Tuning an antibody against a Rib/alpha-like domain

The target, from a Rib/alpha-like domain-containing protein of Bacilli: TPNVEDETVDFGGKVDLTDNVTNLGDLPSGTTVTDVTKTPIDTTQPGDYTGTIEVTYPDGSKETIDVPVHVVDNR

The starting antibody Fv: VH: EVQLVESGGGLVQPGGSLRLSCAASGFTVGKADISWVRQAPGKGLEWVASIYPEEGEIDYADSVKGRFTISADTSKNTAYLQMNSLRAEDTAVYYCARVKLSNGSFTLWGQGTLVTVSS VL: DIQMTQSPSSLSASVGDRVTITCRASQDIYGRLAWYQQKPGKAPKLLIYSADYLKSGVPSRFSGSGSGTDFTLTISSLQPEDFATYYCQQTLDTPWTFGQGTKVEIK

Co-folded model of the target and the binder:
């Protein structure tokens, strides 16, 4: 089961959710993570958002997981 | 296992060249932002170079610009630092590290490879 | 270039002590600051990012604070495994620059 940490992003920073699975090394070899968020998050608007990742396992099965995203007002 | 492993360090004379390798496991180097950071013996940390493949950007510290080249080979899942015209002040342990662009921190580091530039 | 100055250069403390390390930037860095721990012969390890956000898996006795040009790393109750050198790094702008380090020794 993937464990996901929140994404905290500095003002104007790049959202990168593909490294937010904290136990990726415990998942089956060949597991991949992609960012499938439909609405791009505007990091020039501080606040709380939801991103979405898709975890693809070596057998081809997939699951989607929501990732809380926090844009910090540190400009 | 998610890791970075450096190799290619050694003893080289001034004016010489070395190529360092940074092999990635558990993620794809072609989608990751990789930096080289060095540490001279008994000294602090100094950023050297970064490659940002999705942005198509490469940055160098002024001290190495024109002498060092950072690159990545996605087929080998490896980043490289080509170091030319080496000087004694380039002596250091060289680390590769993955950058988290959302906050600019170095979240994953290799164990380092020692480069000694000496007559 | 943004210069980062740490103090003290070294300190000795007893297990259980509260330890405070400071980092000063030569200009406002808007809280864009990371803290690293480095043990002898090992690579640095990220502790804190964006001034006060604790990296997942880092013990809660570590905390960061500060704004503008002045930042602090605090260890609330020093443990034997906290013997290390600590570095701050500004994450605002290239060239990425680090403080000179603070060595923490356990009495």
């Amino acid at each position: 089961t993937p464990n996901v940490e929140d994404e905290t992003v500095d003002f104007g920073g790049k959202v990168d959710l593909t490294d937010n699975v904290t136990n990726l090394g415990d998942l089956p070899s060949g597991t991949t993570v992609t960012d499938v968020t439909k609405t791009p998050i505007d990091t020039t608007q501080p606040g709380d958002y939801t991103g979405t990742i898709e975890v693809t396992y070596p057998d081809g099965s997939k699951e989607t997981i929501d990732v809380p995203v926090h844009v910090v007002d540190n400009r | 296992e998610v890791q970075l492993v450096e190799s290619g360090g050694g003893l080289v004379q001034p004016g010489g060249s070395l190529r360092l390798s940074c092999a990635a496991s558990g993620f794809t180097v072609g989608k990751a932002d990789i930096s080289w950071v060095r540490q001279a013996p008994g000294k602090g940390l100094e950023w050297v170079a970064s490659i940002y493949p999705e942005e198509g950007e490469i940055d160098y510290a002024d001290s190495v610009k024109g002498r060092f080249t950072i690159s990545a080979d996605t087929s080998k899942n490896t980043a490289y630092l080509q170091m030319n015209s080496l000087r004694a002040e380039d002596t250091a342990v060289y680390y590769c590290a993955r950058v988290k662009l959302s906050n600019g921190s170095f979240t994953l580091w290799g164990q380092g490879t020692l480069v000694t530039v000496s007559s | 270039d943004i210069q980062m100055t740490q103090s003290p250069s070294s300190l000795s403390a007893s297990v259980g002590d509260r330890v405070t390390i400071t980092c000063r930037a030569s200009q406002d860095i808007y809280g864009r600051l990371a803290w690293y721990q480095q043990k002898p012969g090992k690579a640095p390890k990220l502790l804190i990012y964006s001034a006060d956000y604790l990296k997942s898996g880092v013990p809660s006795r570590f905390s960061g604070s500060g704004s503008g040009t002045d930042f602090t790393l605090t260890i609330s109750s020093l443990q034997p495994e906290d013997f290390a050198t600590y570095y701050c790094q500004q994450t605002l702008d290239t060239p990425w620059t680090f403080g000179q380090g603070t060595k923490v020794e356990i009495k």

The site runs along the target's Glu5 to Val9 and takes in loop residues Asp10, Phe11, Lys14, Asp16, Asp19, Asn20, Asn74 and Arg75. The heavy chain's CDR-H3 lies across its acidic middle, CDR-H2 meets Lys14, and the light chain covers Thr8 and the target's far end.

Antibody residues are numbered sequentially along each chain and labelled heavy-chain or light-chain; residues with no chain label are the target's. Every structure and outcome here is a computed prediction about the interface, not a measurement. Each round mutates the template, the best design so far.

Round 1. What do heavy-chain Asp33→Leu and Arg98→Lys do? The CDR-H1 aspartate only grazes Lys14, while the CDR-H3 arginine packs against Asp19 and forms a salt bridge with it.

Result: The modelled interface improves greatly, and this becomes the template. The lysine keeps the salt bridge, the leucine makes no lasting contact, and heavy-chain Tyr52 gains a hydrogen bond to Lys14. Shedding a negative charge near an acidic target may help, but neither mutation is tested alone.

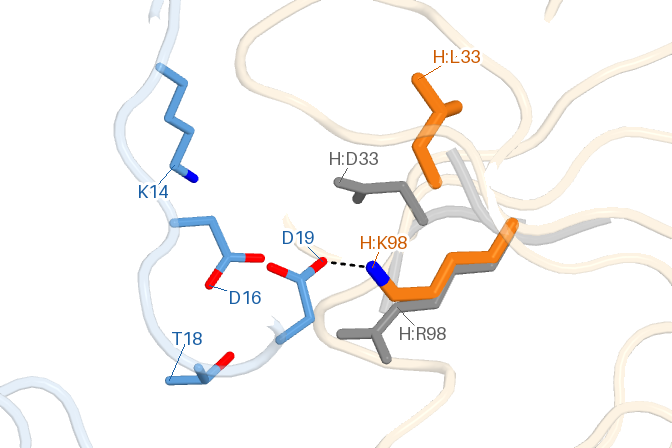
Heavy-chain Arg98→Lys and Asp33→Leu near Lys14, Asp16 and Asp19, with old side chains gray, new ones orange and target residues blue. Each close-up shows one of several predicted models, with close polar atoms joined by dashes; the description keeps to bonds found in a majority of the models.

Round 2. How do light-chain Arg32→Asn and Tyr53→Arg fare? The CDR-L1 arginine rests on Asp10 and hydrogen-bonds to the backbone of Phe11 and Asn74; the CDR-L2 tyrosine lies against Thr8 and Val72.

Result: The variant ranks far worse, with no reliable placement on the target. Asparagine is short and neutral, so it may lack both the reach and the charge for Asp10.

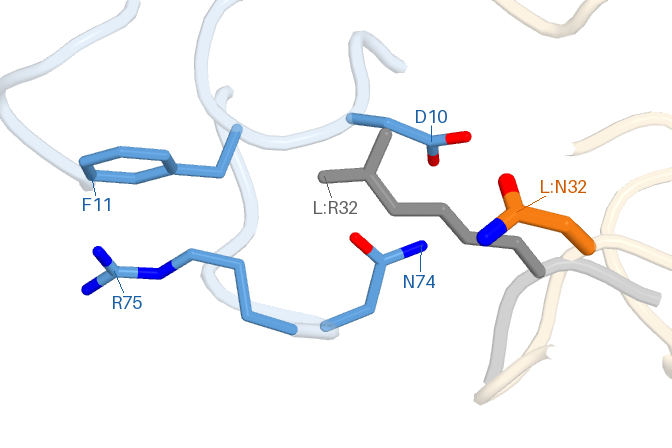
Light-chain Arg32→Asn beside Asp10, Phe11, Asn74 and Arg75.

Round 3. What about heavy-chain Lys98→Arg and Gly104→Asn with light-chain Thr94→Leu? The lysine pairs with Asp19; the other two make no stable target contact.

Result: The ranking is essentially unchanged, so the template stays. The arginine bridges Asp16 as well as Asp19, but heavy-chain Glu54 loses its salt bridge to Lys14 and heavy-chain Val2 leaves Leu24. Gains and losses may cancel.

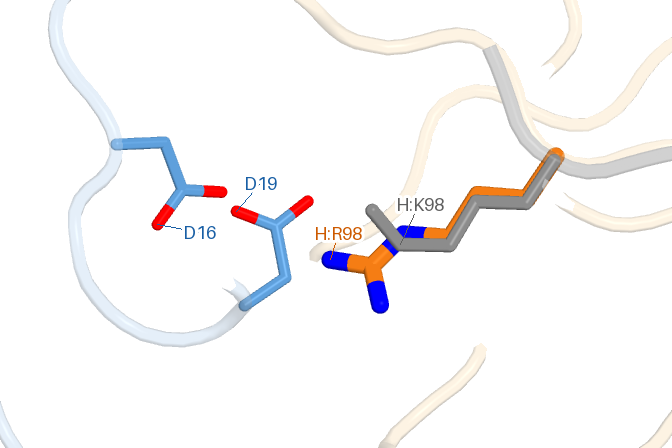
Heavy-chain Lys98→Arg beside Asp16 and Asp19.

Round 4. What follows from heavy-chain Asn103→Val with light-chain Tyr53→Arg? The CDR-H3 asparagine skims Thr8 and Asp10, and the tyrosine covers Thr8 and Val72.

Result: This design scores above the template and replaces it. Both new side chains pack on Thr8, and the arginine also hydrogen-bonds to it. Light-chain Arg32 gains a salt bridge to Asp10, though hydrogen bonds to Phe11 and Asp10 are lost. Valine plausibly suits threonine's methyl group. Since Tyr53→Arg is tolerated here, light-chain Arg32→Asn is the likelier problem in round 2.

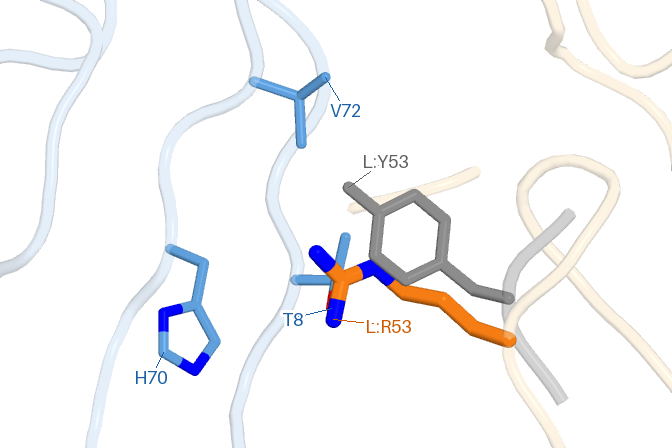
Light-chain Tyr53→Arg beside Thr8, His70 and Val72.

Round 5. How does the template take heavy-chain Leu101→Tyr and light-chain Tyr30→Arg? The CDR-H3 leucine leans on Lys14 and Asp16, the CDR-L1 tyrosine on Asn74 and Arg75.

Result: The modelled interface deteriorates sharply, and the pose becomes uncertain. The larger tyrosine may crowd the site, or the new arginine may repel Arg75.

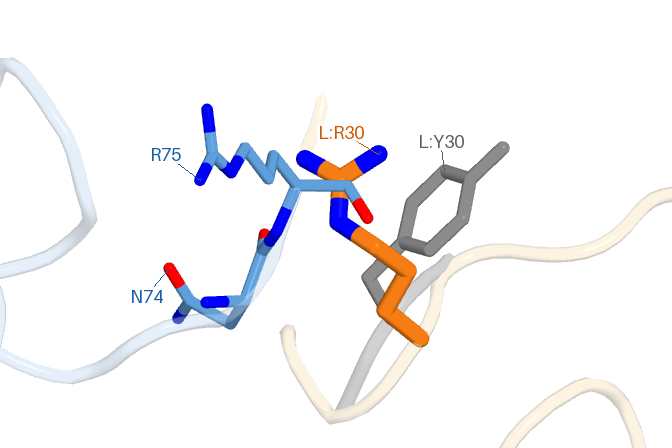
Light-chain Tyr30→Arg near Asn74 and Arg75, overlaid on the template's pose.

Round 6. What comes of heavy-chain Gly104→Asn and Ser105→Thr with light-chain Asp52→Ser? None of these residues has a persistent target contact.

Result: The design ranks better and becomes the template. The contacts do not explain why: the asparagine merely brushes Asp10, while light-chain Arg53 loses its hydrogen bond to Thr8 and light-chain Ser56 leaves Thr22. Loop shape or the removal of another negative charge could contribute.

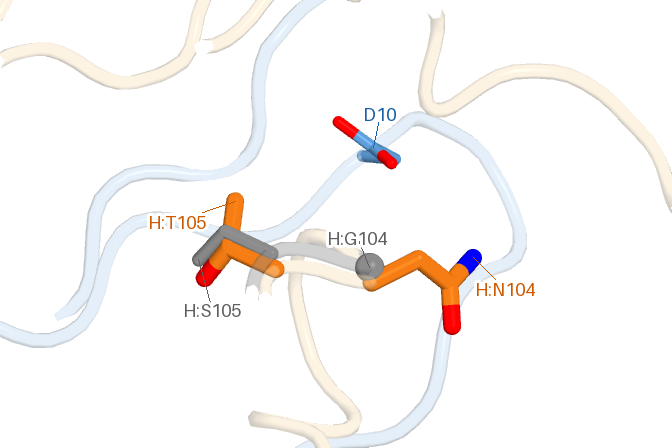
Heavy-chain Gly104→Asn and Ser105→Thr near Asp10.

Round 7. What happens with heavy-chain Lys100→Phe and light-chain Tyr30→Arg? The CDR-H3 lysine forms salt bridges with Glu7 and Asp19 and hydrogen-bonds to Asn20 and the Asp16 backbone. The tyrosine rests on Arg75.

Result: The variant scores far below the template and finds no dependable pose. Phenylalanine offers these polar groups neither charge nor hydrogen bonds, although the arginine may share the blame.

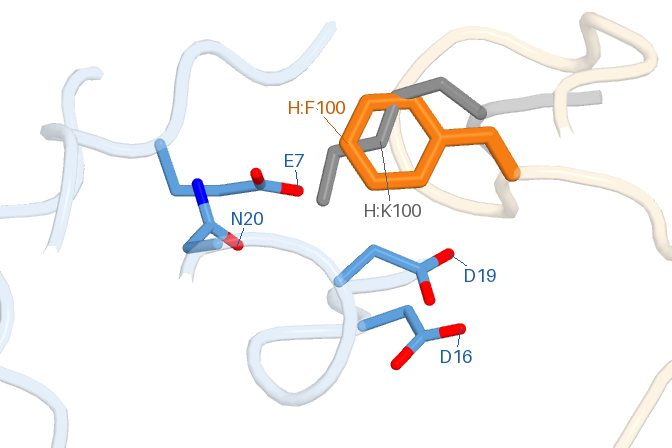
Heavy-chain Lys100→Phe among Glu7, Asp16, Asp19 and Asn20.

Round 8. And heavy-chain Lys100→Ser with light-chain Tyr30→Val, replacing the same partners of the acidic cluster and Arg75?

Result: The modelled interaction gets much weaker. The valine packs on Asn74 and Arg75, but the serine holds no contact, and heavy-chain Ser102 loses its backbone bond to Lys14. The missing lysine is the probable cause.

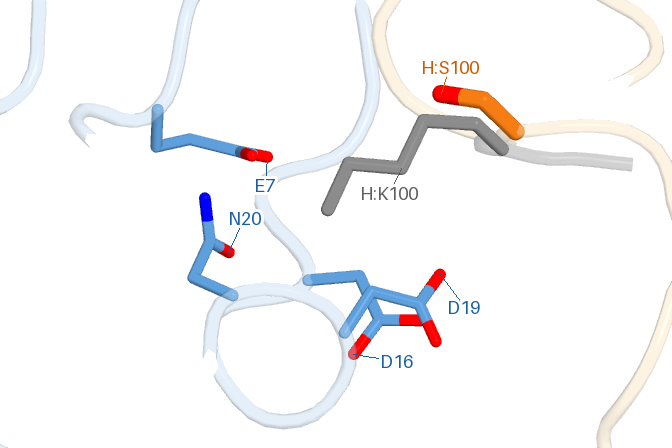
Heavy-chain Lys100→Ser among Glu7, Asp16, Asp19 and Asn20.

Round 9. How about heavy-chain Lys100→Arg with light-chain Arg32→His? The lysine links Glu7 and Asp19; the original arginine forms a salt bridge with Asp10 and hydrogen-bonds to Asn74.

Result: This ranks much worse. The new arginine reaches Glu5, Glu7 and Asn20 but abandons Asp16 and Asp19. The histidine hydrogen-bonds to Asp10 without a salt bridge. Either change could be costly, and the first suggests that the position of a charge matters along with its sign.

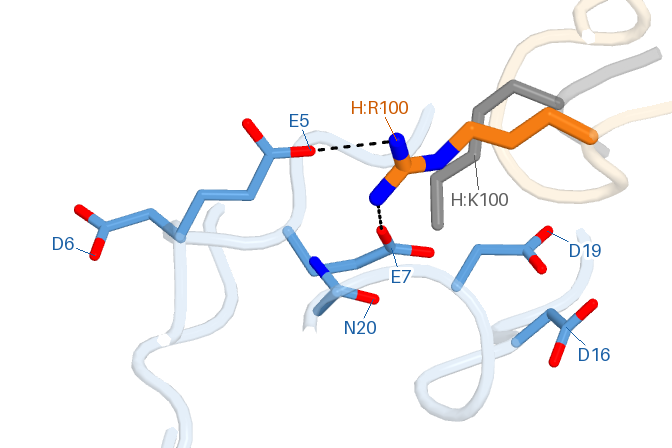
Heavy-chain Lys100→Arg with Glu5, Glu7, Asp16, Asp19 and Asn20.

Round 10. What do heavy-chain Ser102→Pro and light-chain Ser50→Ala bring? The first serine, in CDR-H3, packs on Val9, hydrogen-bonds to Glu7 and the Thr8 backbone, and pairs backbone to backbone with Asp10 and Lys14. The second hardly reaches Thr8 and Asp10.

Result: The modelled interface deteriorates badly, leaving no trustworthy pose. Proline lacks both a hydroxyl and a backbone NH, so it probably breaks that network.

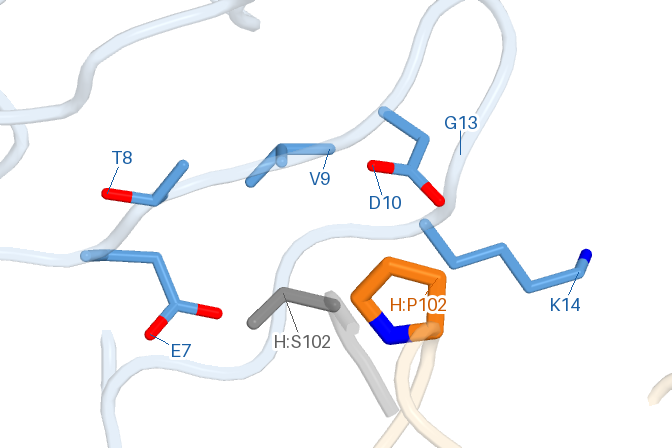
Heavy-chain Ser102→Pro with Glu7 through Asp10, Gly13 and Lys14.

Round 11. What if heavy-chain Lys100→Tyr and Val103→Ile join light-chain Arg32→Ile? The old residues engage the Glu7 and Asp19 cluster, Thr8, and Asp10 with Asn74, respectively.

Result: The design falls far below the template, and its position on the target is unresolved. Losing both positive charges seems a likelier cause than enlarging the valine.

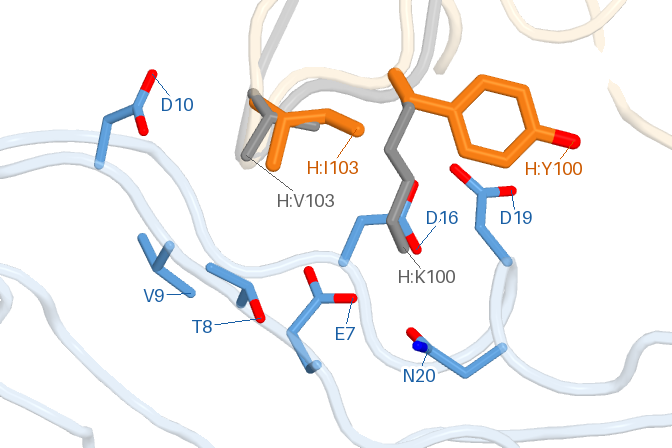
Heavy-chain Lys100→Tyr and Val103→Ile near Glu7, Thr8, Asp10 and Asp19.

Round 12. What does restoring two starting residues do, through heavy-chain Lys98→Arg and Val103→Asn? The lysine pairs with Asp19, and the valine sits on Thr8.

Result: The ranking is far worse. The arginine again bridges Asp16 and Asp19, but the asparagine only skims Thr8 and Asp10. Light-chain Tyr49 also leaves Thr8, and heavy-chain Lys100 loses the Asp16 backbone. Because the arginine came with no net cost in round 3, suspicion falls on losing the valine.

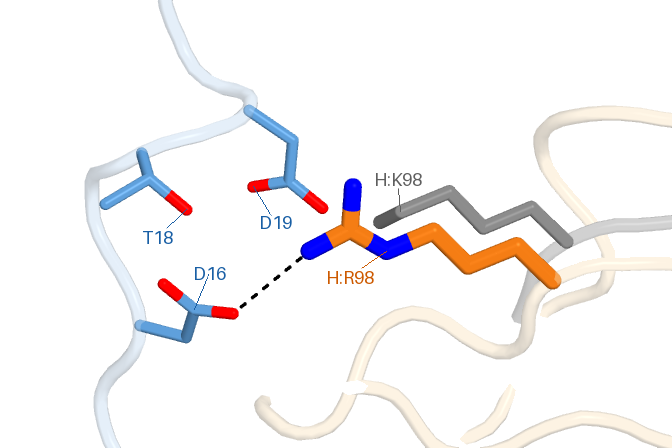
Heavy-chain Lys98→Arg beside Asp16, Thr18 and Asp19.

Round 13. How do light-chain Tyr30→Pro and Arg32→Tyr compare? The old tyrosine touches Arg75, and the arginine grips Asp10 and Asn74.

Result: The modelled interaction weakens markedly. Both replacements still pack on the target, and the new tyrosine hydrogen-bonds to Asn74, but the Asp10 salt bridge and the bond to the Asn74 backbone disappear. Packing apparently cannot replace them, though proline may also strain the loop.

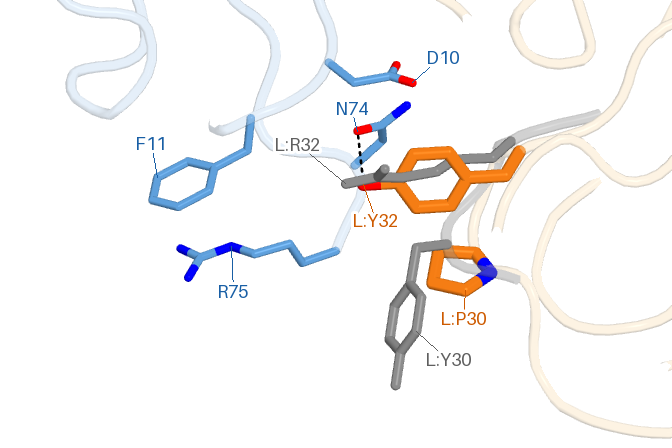
Light-chain Arg32→Tyr and Tyr30→Pro beside Asp10, Phe11, Asn74 and Arg75.

Round 14. What is the effect of heavy-chain Gly30→Ser and Val103→His? The CDR-H1 glycine has no regular target partner; the valine packs on Thr8.

Result: The variant scores below the template. The serine makes no lasting contact and the histidine scarcely meets Thr8 or Asp10. Heavy-chain Leu101 leaves Asp16, while light-chain Arg32 regains the Phe11 backbone. Like asparagine, polar histidine seems to fit Thr8 less well than valine.

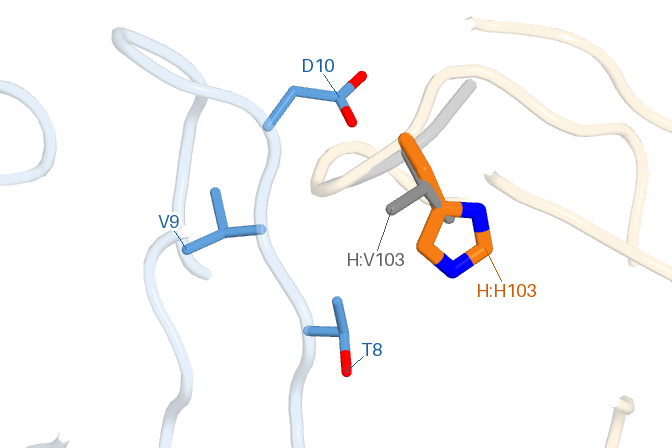
Heavy-chain Val103→His beside Thr8, Val9 and Asp10.

Round 15. Where do heavy-chain Ser102→Gln and light-chain Arg32→Phe lead? The serine bonds to Glu7 and the nearby target backbone, the arginine to Asp10 and Asn74.

Result: The design ranks much worse, despite some new contacts. Glutamine keeps Glu7 and the Asp10 backbone and reaches Asp16 and Asp19, but loses the Thr8 and Lys14 backbone bonds. Phenylalanine only packs. These lost polar interactions probably outweigh the gains.

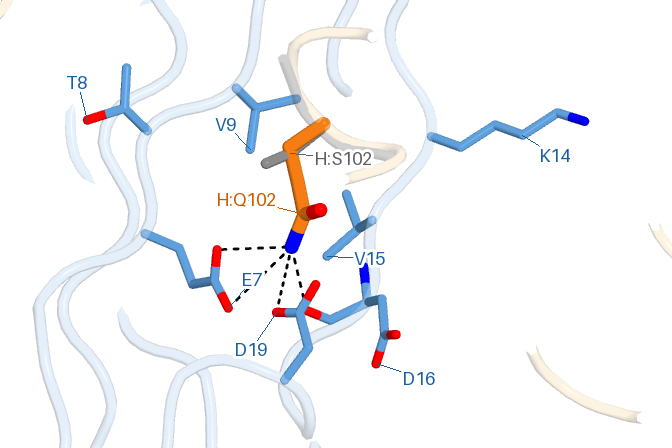
Heavy-chain Ser102→Gln with Glu7, Thr8, Val9, Lys14, Asp16 and Asp19.

Round 16. What happens under heavy-chain Lys100→Met and Ser102→Ile with light-chain Tyr30→Thr? The lysine and serine both bond to Glu7 and its surroundings, and the tyrosine rests on Arg75.

Result: The modelled interface deteriorates severely, with no convincing pose. Nonpolar side chains in CDR-H3 would likely leave the acidic cluster without partners.

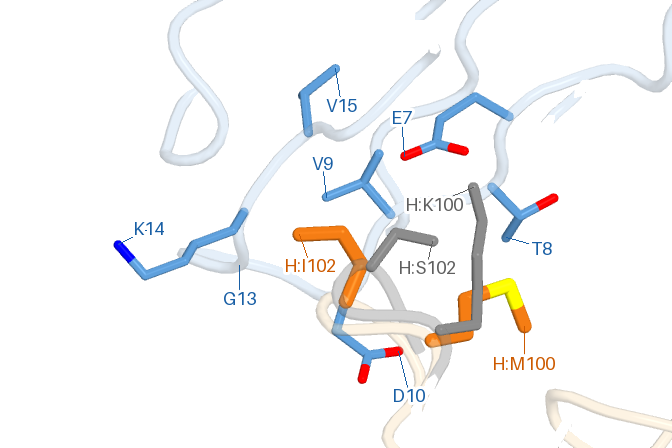
Heavy-chain Ser102→Ile and Lys100→Met near Glu7, Val9, Asp10 and Lys14, overlaid on the template's pose.

The best design is the round 6 template, which ranks far better than the start and has a confidently predicted interface. It carries heavy-chain Asp33→Leu, Arg98→Lys, Asn103→Val, Gly104→Asn and Ser105→Thr, plus light-chain Asp52→Ser and Tyr53→Arg.

Its sequence: VH: EVQLVESGGGLVQPGGSLRLSCAASGFTVGKALISWVRQAPGKGLEWVASIYPEEGEIDYADSVKGRFTISADTSKNTAYLQMNSLRAEDTAVYYCAKVKLSVNTFTLWGQGTLVTVSS VL: DIQMTQSPSSLSASVGDRVTITCRASQDIYGRLAWYQQKPGKAPKLLIYSASRLKSGVPSRFSGSGSGTDFTLTISSLQPEDFATYYCQQTLDTPWTFGQGTKVEIK

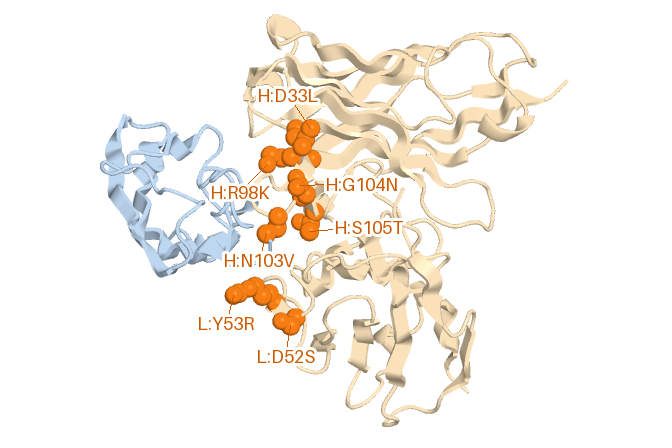
The whole final complex, with the target pale blue, the antibody pale orange and the mutated side chains as orange spheres.

The predictions favor well-placed positive charges against this acidic target: heavy-chain Lys100 between Glu7 and Asp19, heavy-chain Lys98 (or perhaps arginine) at Asp19, and light-chain Arg32 at Asp10. They also favor a small hydrogen-bonding serine at heavy-chain 102 and a compact nonpolar valine at heavy-chain 103, which surrounds Thr8 together with light-chain Tyr49 and Arg53. At the edges, heavy-chain Glu55 pairs with Lys14, light-chain Lys55 with Glu5, and light-chain Tyr30 covers Arg75.

Since mutations always came in groups, single-position lessons remain inferences. Still, the predictions argue against replacing heavy-chain Lys100, heavy-chain Ser102 or light-chain Arg32, against polar side chains at heavy-chain 103, and against a positive charge facing Arg75.